# Redesigning a nanobody against a RelE/ParE family toxin

The target was a type II toxin-antitoxin system RelE/ParE family toxin from Candidatus Micrarchaeota.

Target sequence: MSNSNLSIFEIKQVDEIEKDFKKIHVQGFGEDFERFLKALPGMLEEKEFYRYQGFVEISGLGKVVGNVYKARKVHCKSLHCKDKFRVIFQVFNKKVRVIEVYYKGNRENEDRQRILKYCQTPP

Starting nanobody, numbered sequentially: QVQLQESGGGLVQAGGSLRLSCAASGSSISNYVMGWYRQAPGKQRELVAVIYSKYANYADSVKGRFTISRDNAKNTVYLQMDSLRPEDTAVYYCNAYKDFFSSPEYWGQGTQVTVSS

Computed backbone of the complex, before any changes:
């Protein structure tokens, strides 16, 4: 087994992600999201990943564990969804909790209540 | 600006191995997310493996059997396929993109892998 091929980041998703997907009616986005999740551990292993991959740290959240990021640049094969998907995730101690996926056509900003619900505890 | 060319496909017996290559030209792929996809007749295309920098991830169906790697000096990505099964029969495509949010996304023309029982 090639050790250069593995990341130590673990990714989990909150239960609401399934419902988030049901609200997204863009053909092919499921494949785009799966690709994002498969690439994310490797991206998080790179120094200053948040500056290279369009990740923005969400501030002003008060008592959260670790860091909460918004991925603003989730690649989407459909021209109708270019630059319009957002993924919110928490990172702490090499663990990732995916909090929300949304389409900016449906809402402008992340669900801060959901962030606070989940992110006051470790992923 | 990036052109991808796959090679190394062919006919192989179940249990055998193949190594696919994806040679890139036009620009360096060192900062690209590189991937292998496959599509069997009548089925949807599926992600097989992805590599960013030196870190790889795999579809569950191929974990432990397939290994993606890259050689930045040769501007080439590889897929080592071991313990092949008939259900691995498909056209395999190389894919590259640099930024998750944008085009361009580049695809090769594919290489056929056929695994006979």
């Amino acid at each position: 087994m090639s050790n250069s091929n593995l990341s130590i980041f673990e990714i989990k998703q909150v239960d609401e992600i399934e419902k988030d997907f049901k609200k997204i009616h863009v053909q092919g986005f499921g494949e785009d999201f799966e690709r994002f999740l498969k690439a994310l551990p490797g991206m998080l292993e790179e120094k200053e990943f948040y500056r290279y991959q369009g990740f923005v740290e969400i501030s002003g959240l008060g008592k959260v564990v670790g860091n909460v990021y918004k991925a603003r640049k989730v690649h989407c094969k459909s021209l109708h969804c270019k630059d319009k998907f957002r993924v919110i995730f928490q990172v702490f101690n090499k663990k990732v909790r995916v909090i929300e996926v949304y389409y900016k056509g449906n809402r402008e900003n992340e669900d801060r209540q959901r962030i606070l619900k989940y992110c006051q505890t470790p992923p | 600006q990036v052109q991808l060319q796959e090679s190394g496909g062919g006919l192989v017996q179940a249990g055998g191995s193949l190594r696919l290559s994806c040679a890139a030209s036009g620009s360096s792929i060192s900062n690209y997310v590189m991937g292998w996809y496959r599509q069997a007749p009548g089925k949807q295309r599926e992600l097989v493996a992805v590599i960013y920098s030196k870190y790889a991830n795999y579809a569950d169906s191929v974990k432990g059997r397939f290994t993606i790697s890259r050689d930045n000096a040769k501007n080439t990505v590889y897929l080592q396929m071991d313990s092949l099964r008939p259900e691995d029969t498909a056209v395999y495509y190389c894919n590259a993109y640099k930024d998750f949010f944008s085009s361009p996304e580049y695809w090769g023309q594919g290489t056929q892998v056929t695994v006979s029982s």

All structures and outcomes here came from model predictions, and none from experiment.

## Round 1: Y52R and F101W

Once Y52R and F101W were adopted, the binder was predicted to bind far more loosely, and the starting design remained the baseline. In CDR2, Y52 had packed against target M43 and E46 and hydrogen-bonded to Q53; in CDR3, F101 had touched target K73 and D83. The variant could not be placed reliably, leaving neither swap individually to blame.

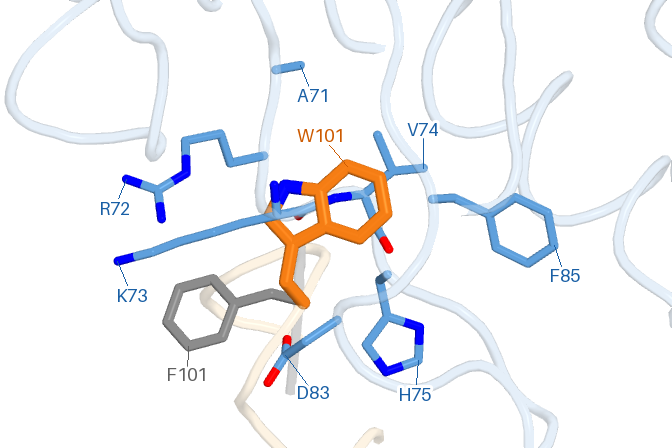
F101W near target K73, H75 and D83, with the old side chain gray, the new one orange and target residues blue. Dashes in these pictures mark polar contacts in a single prediction; the discussion ignores those that don't recur across predictions.

## Round 2: I51F, S53N and F100E

For the I51F, S53N and F100E variant, binding probably deteriorated sharply. In CDR2, I51 had made no lasting contact, while S53 had hydrogen-bonded to target E46. CDR3's F100 had only grazed target Q53, K73 and H75. No dependable complex emerged to explain the loss, and the baseline stood.

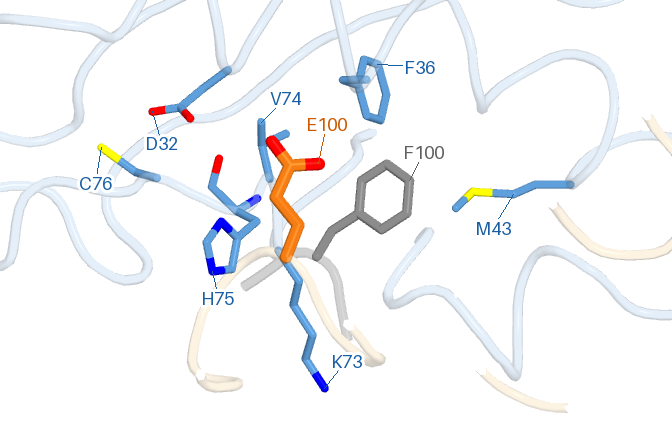
F100E beside target F36, M43, K73 and H75.

## Round 3: N57R and F100L

With N57R and F100L in place, the binder fell far short of the baseline in predicted binding and was dropped. CDR2's N57 had rested against target K38 and hydrogen-bonded to its backbone. Arginine would put a long, positive side chain beside that lysine, a plausible problem, although the variant's position was too uncertain to confirm it.

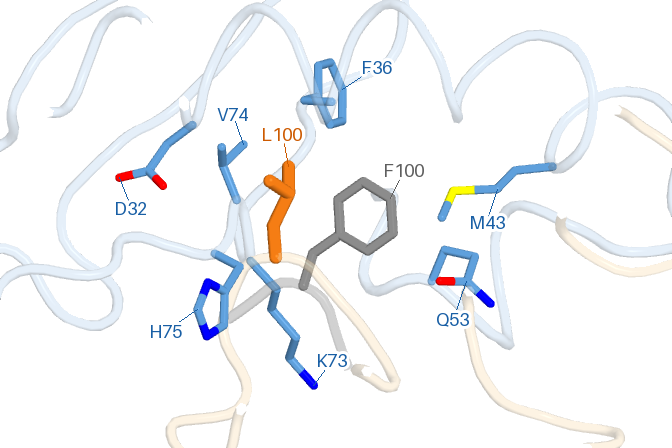
F100L beside target F36, M43, Q53 and H75.

## Round 4: F100M and E105D

The CDR3 swaps F100M and E105D gave a binder predicted to bind more strongly, and it became the baseline. M100 still only brushed the target, and binder Y52 lost its packing with target E46. D105 kept the salt bridge to target R35 and turned a packing contact with H75 into a hydrogen bond. The shorter acid may have suited both partners, but the swaps were not tested separately.

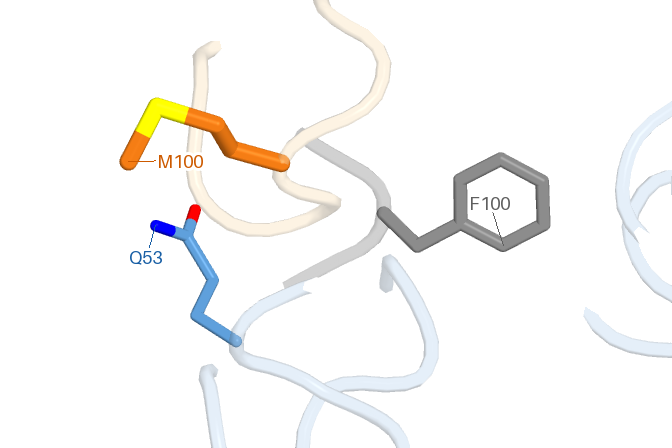
F100M near target Q53.

## Round 5: Y55I and S103G

The predicted affinity conferred by Y55I and S103G trailed that of the baseline, which was kept. In CDR2, Y55 had lain against target N5, G42 and E45; isoleucine exchanged N5 for S7 and P41. CDR3's G103 preserved the backbone hydrogen bond to target H75, and binder Y52 and F101 gained packing. These contacts did not explain the decline.

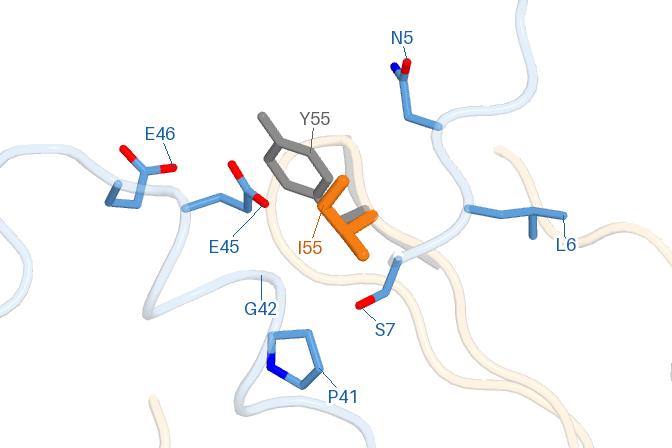
Y55I among target N5, S7, P41, G42 and E45.

## Round 6: Y55S and Y97E

Swapping in Y55S and Y97E made the predicted hold much looser, so both were discarded. CDR3's Y97 had packed against target R35 and H75. Glutamate might seem a natural partner for arginine, but the two swaps together removed a good deal of packing surface. This may have been why no convincing binding mode appeared.

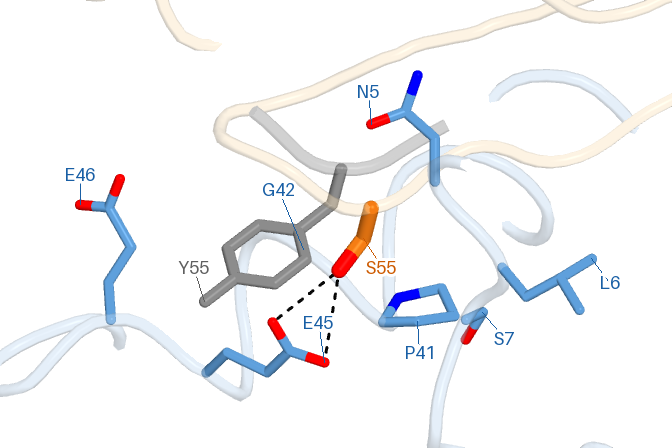
Y55S near target P41, G42 and E45.

## Round 7: A56H and N57W

Once A56H and N57W were introduced, the binder was expected to bind far more loosely, and the baseline stayed. These CDR2 neighbours had hydrogen-bonded to the target's backbone, A56 through its own backbone to N5, and N57 to K38. Two bulky rings may have prevented that close approach, though the model settled on no clear arrangement.

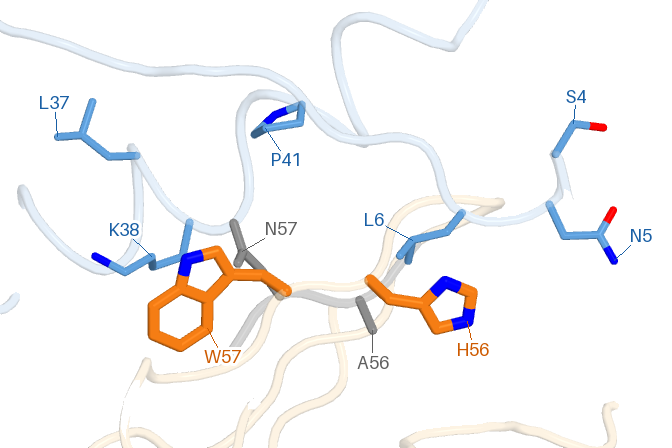
A56H and N57W near target N5, L6, K38 and P41.

## Round 8: A56V and S102T

For the A56V and S102T variant, binding probably worsened greatly, and it was set aside. V56 kept the backbone bond to target N5 and added packing with S4 and L6. In CDR3, T102 skimmed target H75, K82 and D83, as serine had. Branching near the backbone might have strained either loop, but the contacts offered no explanation.

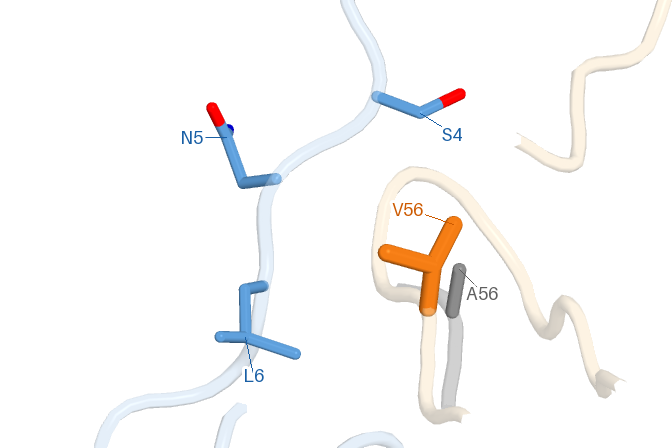
A56V beside target S4, N5 and L6.

## Round 9: S53R, Y55I and S103G

With S53R, Y55I and S103G in place, the binder underperformed the baseline in predicted binding and was not retained. R53 replaced serine's hydrogen bond to target E46 with a salt bridge and packing, while I55 and G103 behaved as in round 5. The added charge pair therefore did not rescue those two swaps, perhaps because exposed salt bridges compete with water.

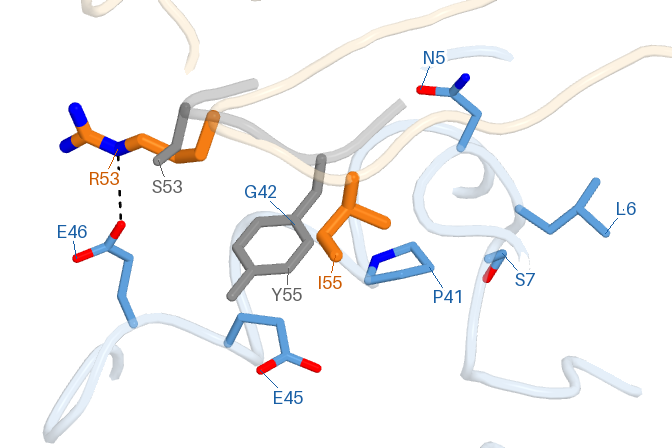
Y55I and S53R near target P41, G42, E45 and E46.

## Round 10: M100S and F101N

The binder carrying M100S and F101N was computed to bind more weakly than the baseline, which stood. F101 had packed on target K73 and hydrogen-bonded through its backbone to H75. Both new residues lost steady contact, and binder S103 lost its bond to H75 too. Small polar side chains apparently could not keep this part of CDR3 seated.

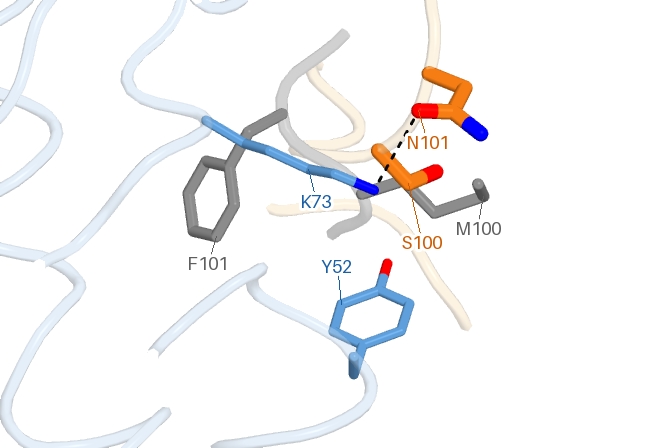
F101N and M100S with target Y52 and K73.

## Round 11: Y55R and N95W

The predicted affinity conferred by Y55R and N95W lagged far behind the baseline's, and both swaps were dropped. CDR3's N95 had hydrogen-bonded to target R35, a role that bulky tryptophan would be unlikely to fill. R55 could in principle have paired with target E45, but no trustworthy structure emerged to show it.

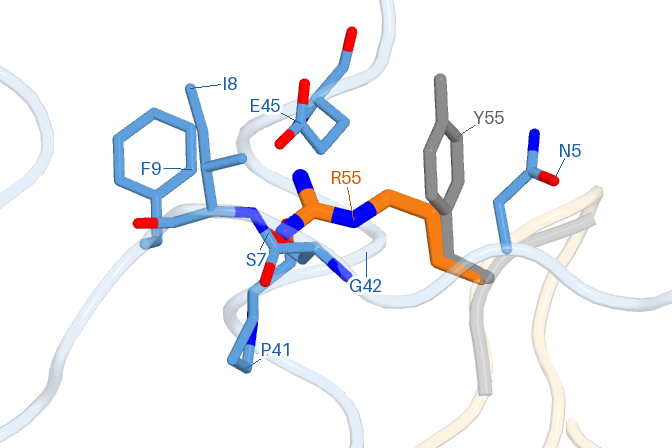
Y55R near target S7, P41, G42 and E45.

## Round 12: S102N and S103Q

Swapping in S102N and S103Q left the predicted hold about the same, so the baseline was unchanged. Where serine had made glancing contacts, N102 packed on target K82 and hydrogen-bonded to D83. Q103 kept the backbone bond to target H75, and binder W107 reached target K77. These extra contacts brought no evident benefit.

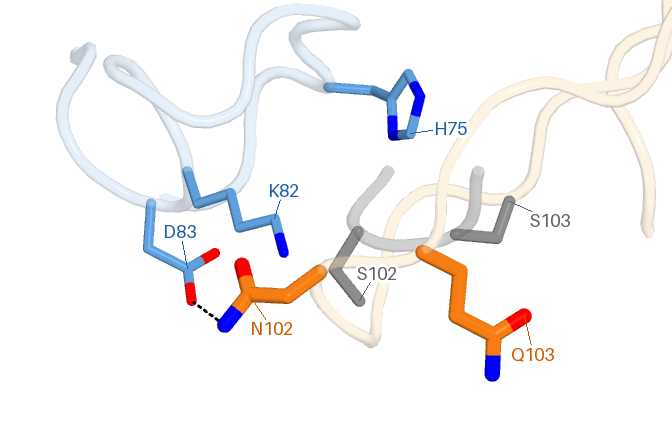
S102N and S103Q beside target H75, K82 and D83.

## Round 13: N57T and Y97L

Once N57T and Y97L were introduced, the binder was predicted to bind more tightly, and both were carried forward. T57 kept asparagine's contacts with target K38 and added P41, while L97 preserved the packing on target R35 and H75. Binder Y52, M100 and F101 gained contacts with target G42, R35 and G54 respectively, although binder Y58 lost its bond to target K38. The compact pair may have let the loops settle closer.

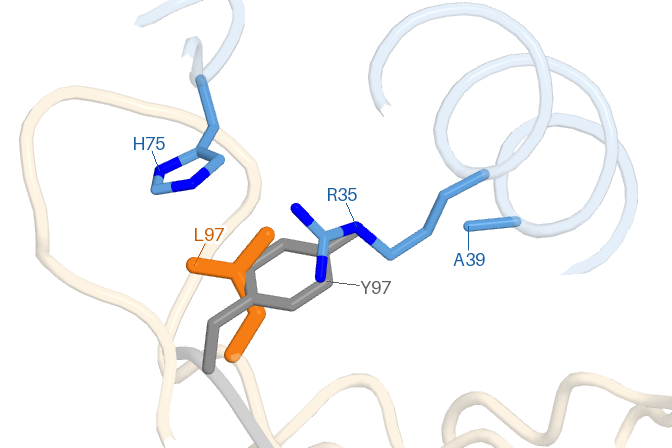
Y97L beside target R35, A39 and H75.

## Round 14: Y55I and S103G

For the Y55I and S103G variant of this new baseline, binding probably persisted about unchanged, and the swaps were not kept. I55 traded target S7 for P41 while retaining G42 and E45, and G103 kept its backbone bond to H75. The same pair had been unfavorable in round 5, so its effect depended on the surrounding sequence.

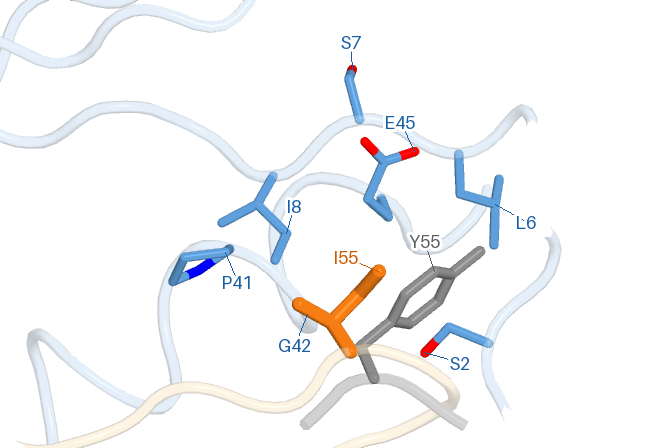
Y55I near target S7, P41, G42 and E45.

## Round 15: Y52G, Y55N and L97I

With Y52G, Y55N and L97I in place, the binder was predicted to fall well below the baseline and was discarded. Y52 and Y55 had together covered target G42, M43 and E45, and L97 had met target R35 and H75. Losing both rings plausibly stripped CDR2 of much of its packing, but the variant's placement was unresolved and L97I could also have contributed.

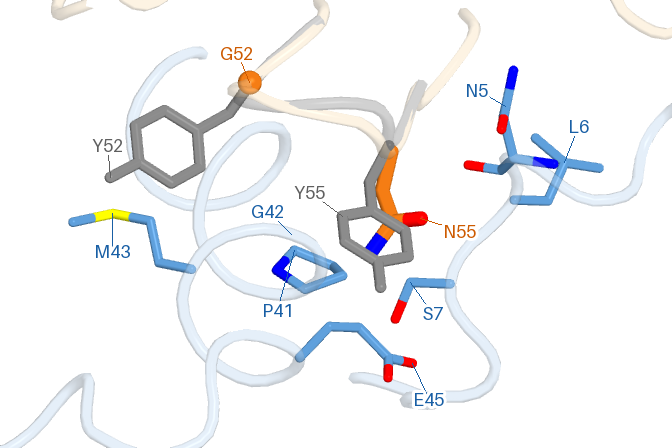
Y55N and Y52G near target P41, G42, M43 and E45.

## Round 16: Y55I, S103G and P104G

The binder with Y55I, S103G and P104G was predicted to bind more strongly and became the baseline. It differed from round 14 only by P104G, which pointed to that CDR3 swap as decisive in this setting.

P104 had merely grazed target H75, and glycine made no steady contact. Binder G103, A56 and S102 lost hydrogen bonds, but D105 gained one to target H75 and packed on K77, and S53 met target G42. I55 again covered target P41, G42 and E45. Removing the rigid proline probably freed CDR3 to fit better.

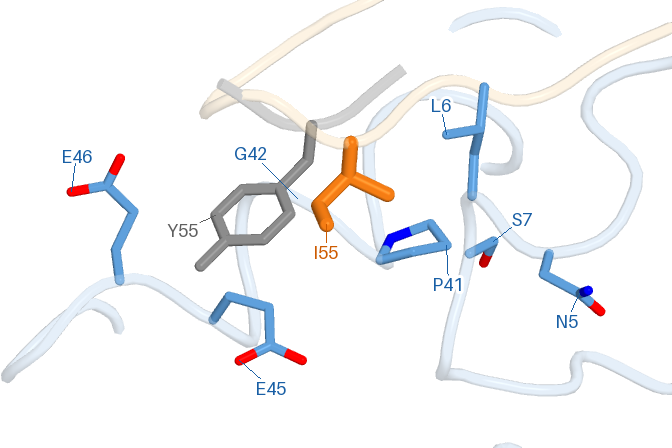
Y55I beside target P41, G42 and E45.

## Round 17: V50Y, M100Y and F101V

The modelled affinity conferred by V50Y, M100Y and F101V trailed the baseline's by a wide margin, so none was kept. CDR2's V50 had packed on target K38 and A39. In this baseline, M100 lay against target R35, F36 and M43, while F101 spanned target Q53, G54, F55, A71, R72 and V74. The tyrosines may have crowded their sites while valine underfilled its own, though no reliable complex was available to check.

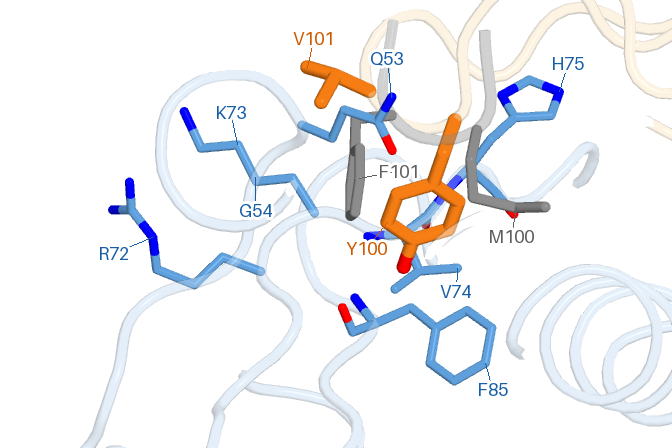
M100Y and F101V near target Q53, G54, R72, V74 and H75.

## Round 18: Y52L, A56N and F101M

Swapping in Y52L, A56N and F101M made the predicted hold far looser, and the baseline stood. A56 had no longer been in steady contact. Leucine could not reproduce Y52's hydrogen bond to target Q53, and methionine lacked F101's flat ring. Either loss might have mattered, but the binding geometry remained uncertain.

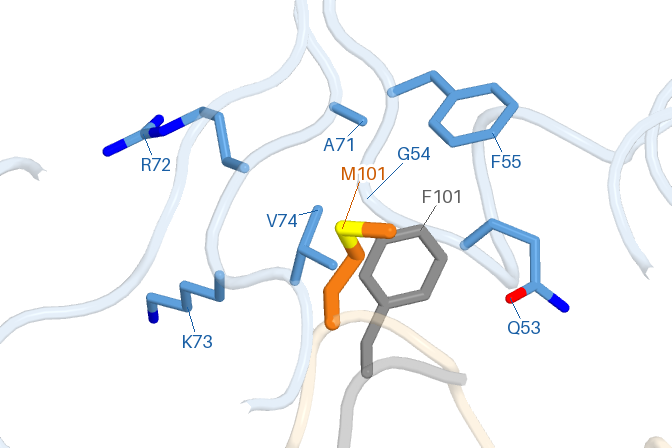
F101M among target Q53, G54, F55, A71, R72 and V74.

## What this target wants from a binder

The best design came from round 16 and carried Y55I, N57T, Y97L, F100M, S103G, P104G and E105D. Its interface was modelled with confidence, and it was predicted to bind far better than the start.

Final sequence: QVQLQESGGGLVQAGGSLRLSCAASGSSISNYVMGWYRQAPGKQRELVAVIYSKIATYADSVKGRFTISRDNAKNTVYLQMDSLRPEDTAVYYCNALKDMFSGGDYWGQGTQVTVSS

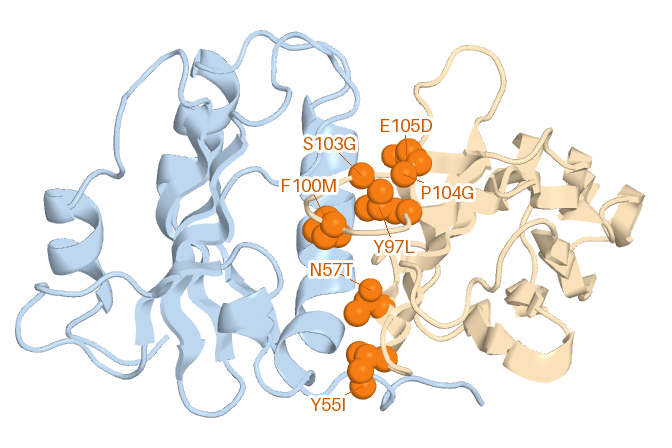
The final complex, with the target pale blue, the binder pale orange and changed side chains as orange spheres.

The predictions favored surrounding target R35 and H75 with CDR3: an amide at binder position 95 to hydrogen-bond with R35, leucine at 97 to pack on both, and a short acid at 105 to bond with both. Flexible, hydrophobic M100 lay against the target's helix and paired with the backbone of H75, while aromatic F101 covered the neighbouring strands. Glycine at 104 helped alongside I55 and G103.

In CDR2, they favored compact V50 and T57 beside target K38, tyrosine at 52 to cover M43 and hydrogen-bond with Q53, and a packing side chain at 55 over G42 and E45. Framework Y37, R45 and L47, never varied, completed the helix contacts, with R45 forming a salt bridge to target E31.

The predictions disfavored every variant that replaced binder Y52 or F101, enlarged A56, or put a bulky residue at 50, 57 or 95, although each of those swaps came with others. They also gave little reason to add contacts for their own sake, since a new salt bridge at 53 and a new hydrogen bond at 102 brought no evident gain.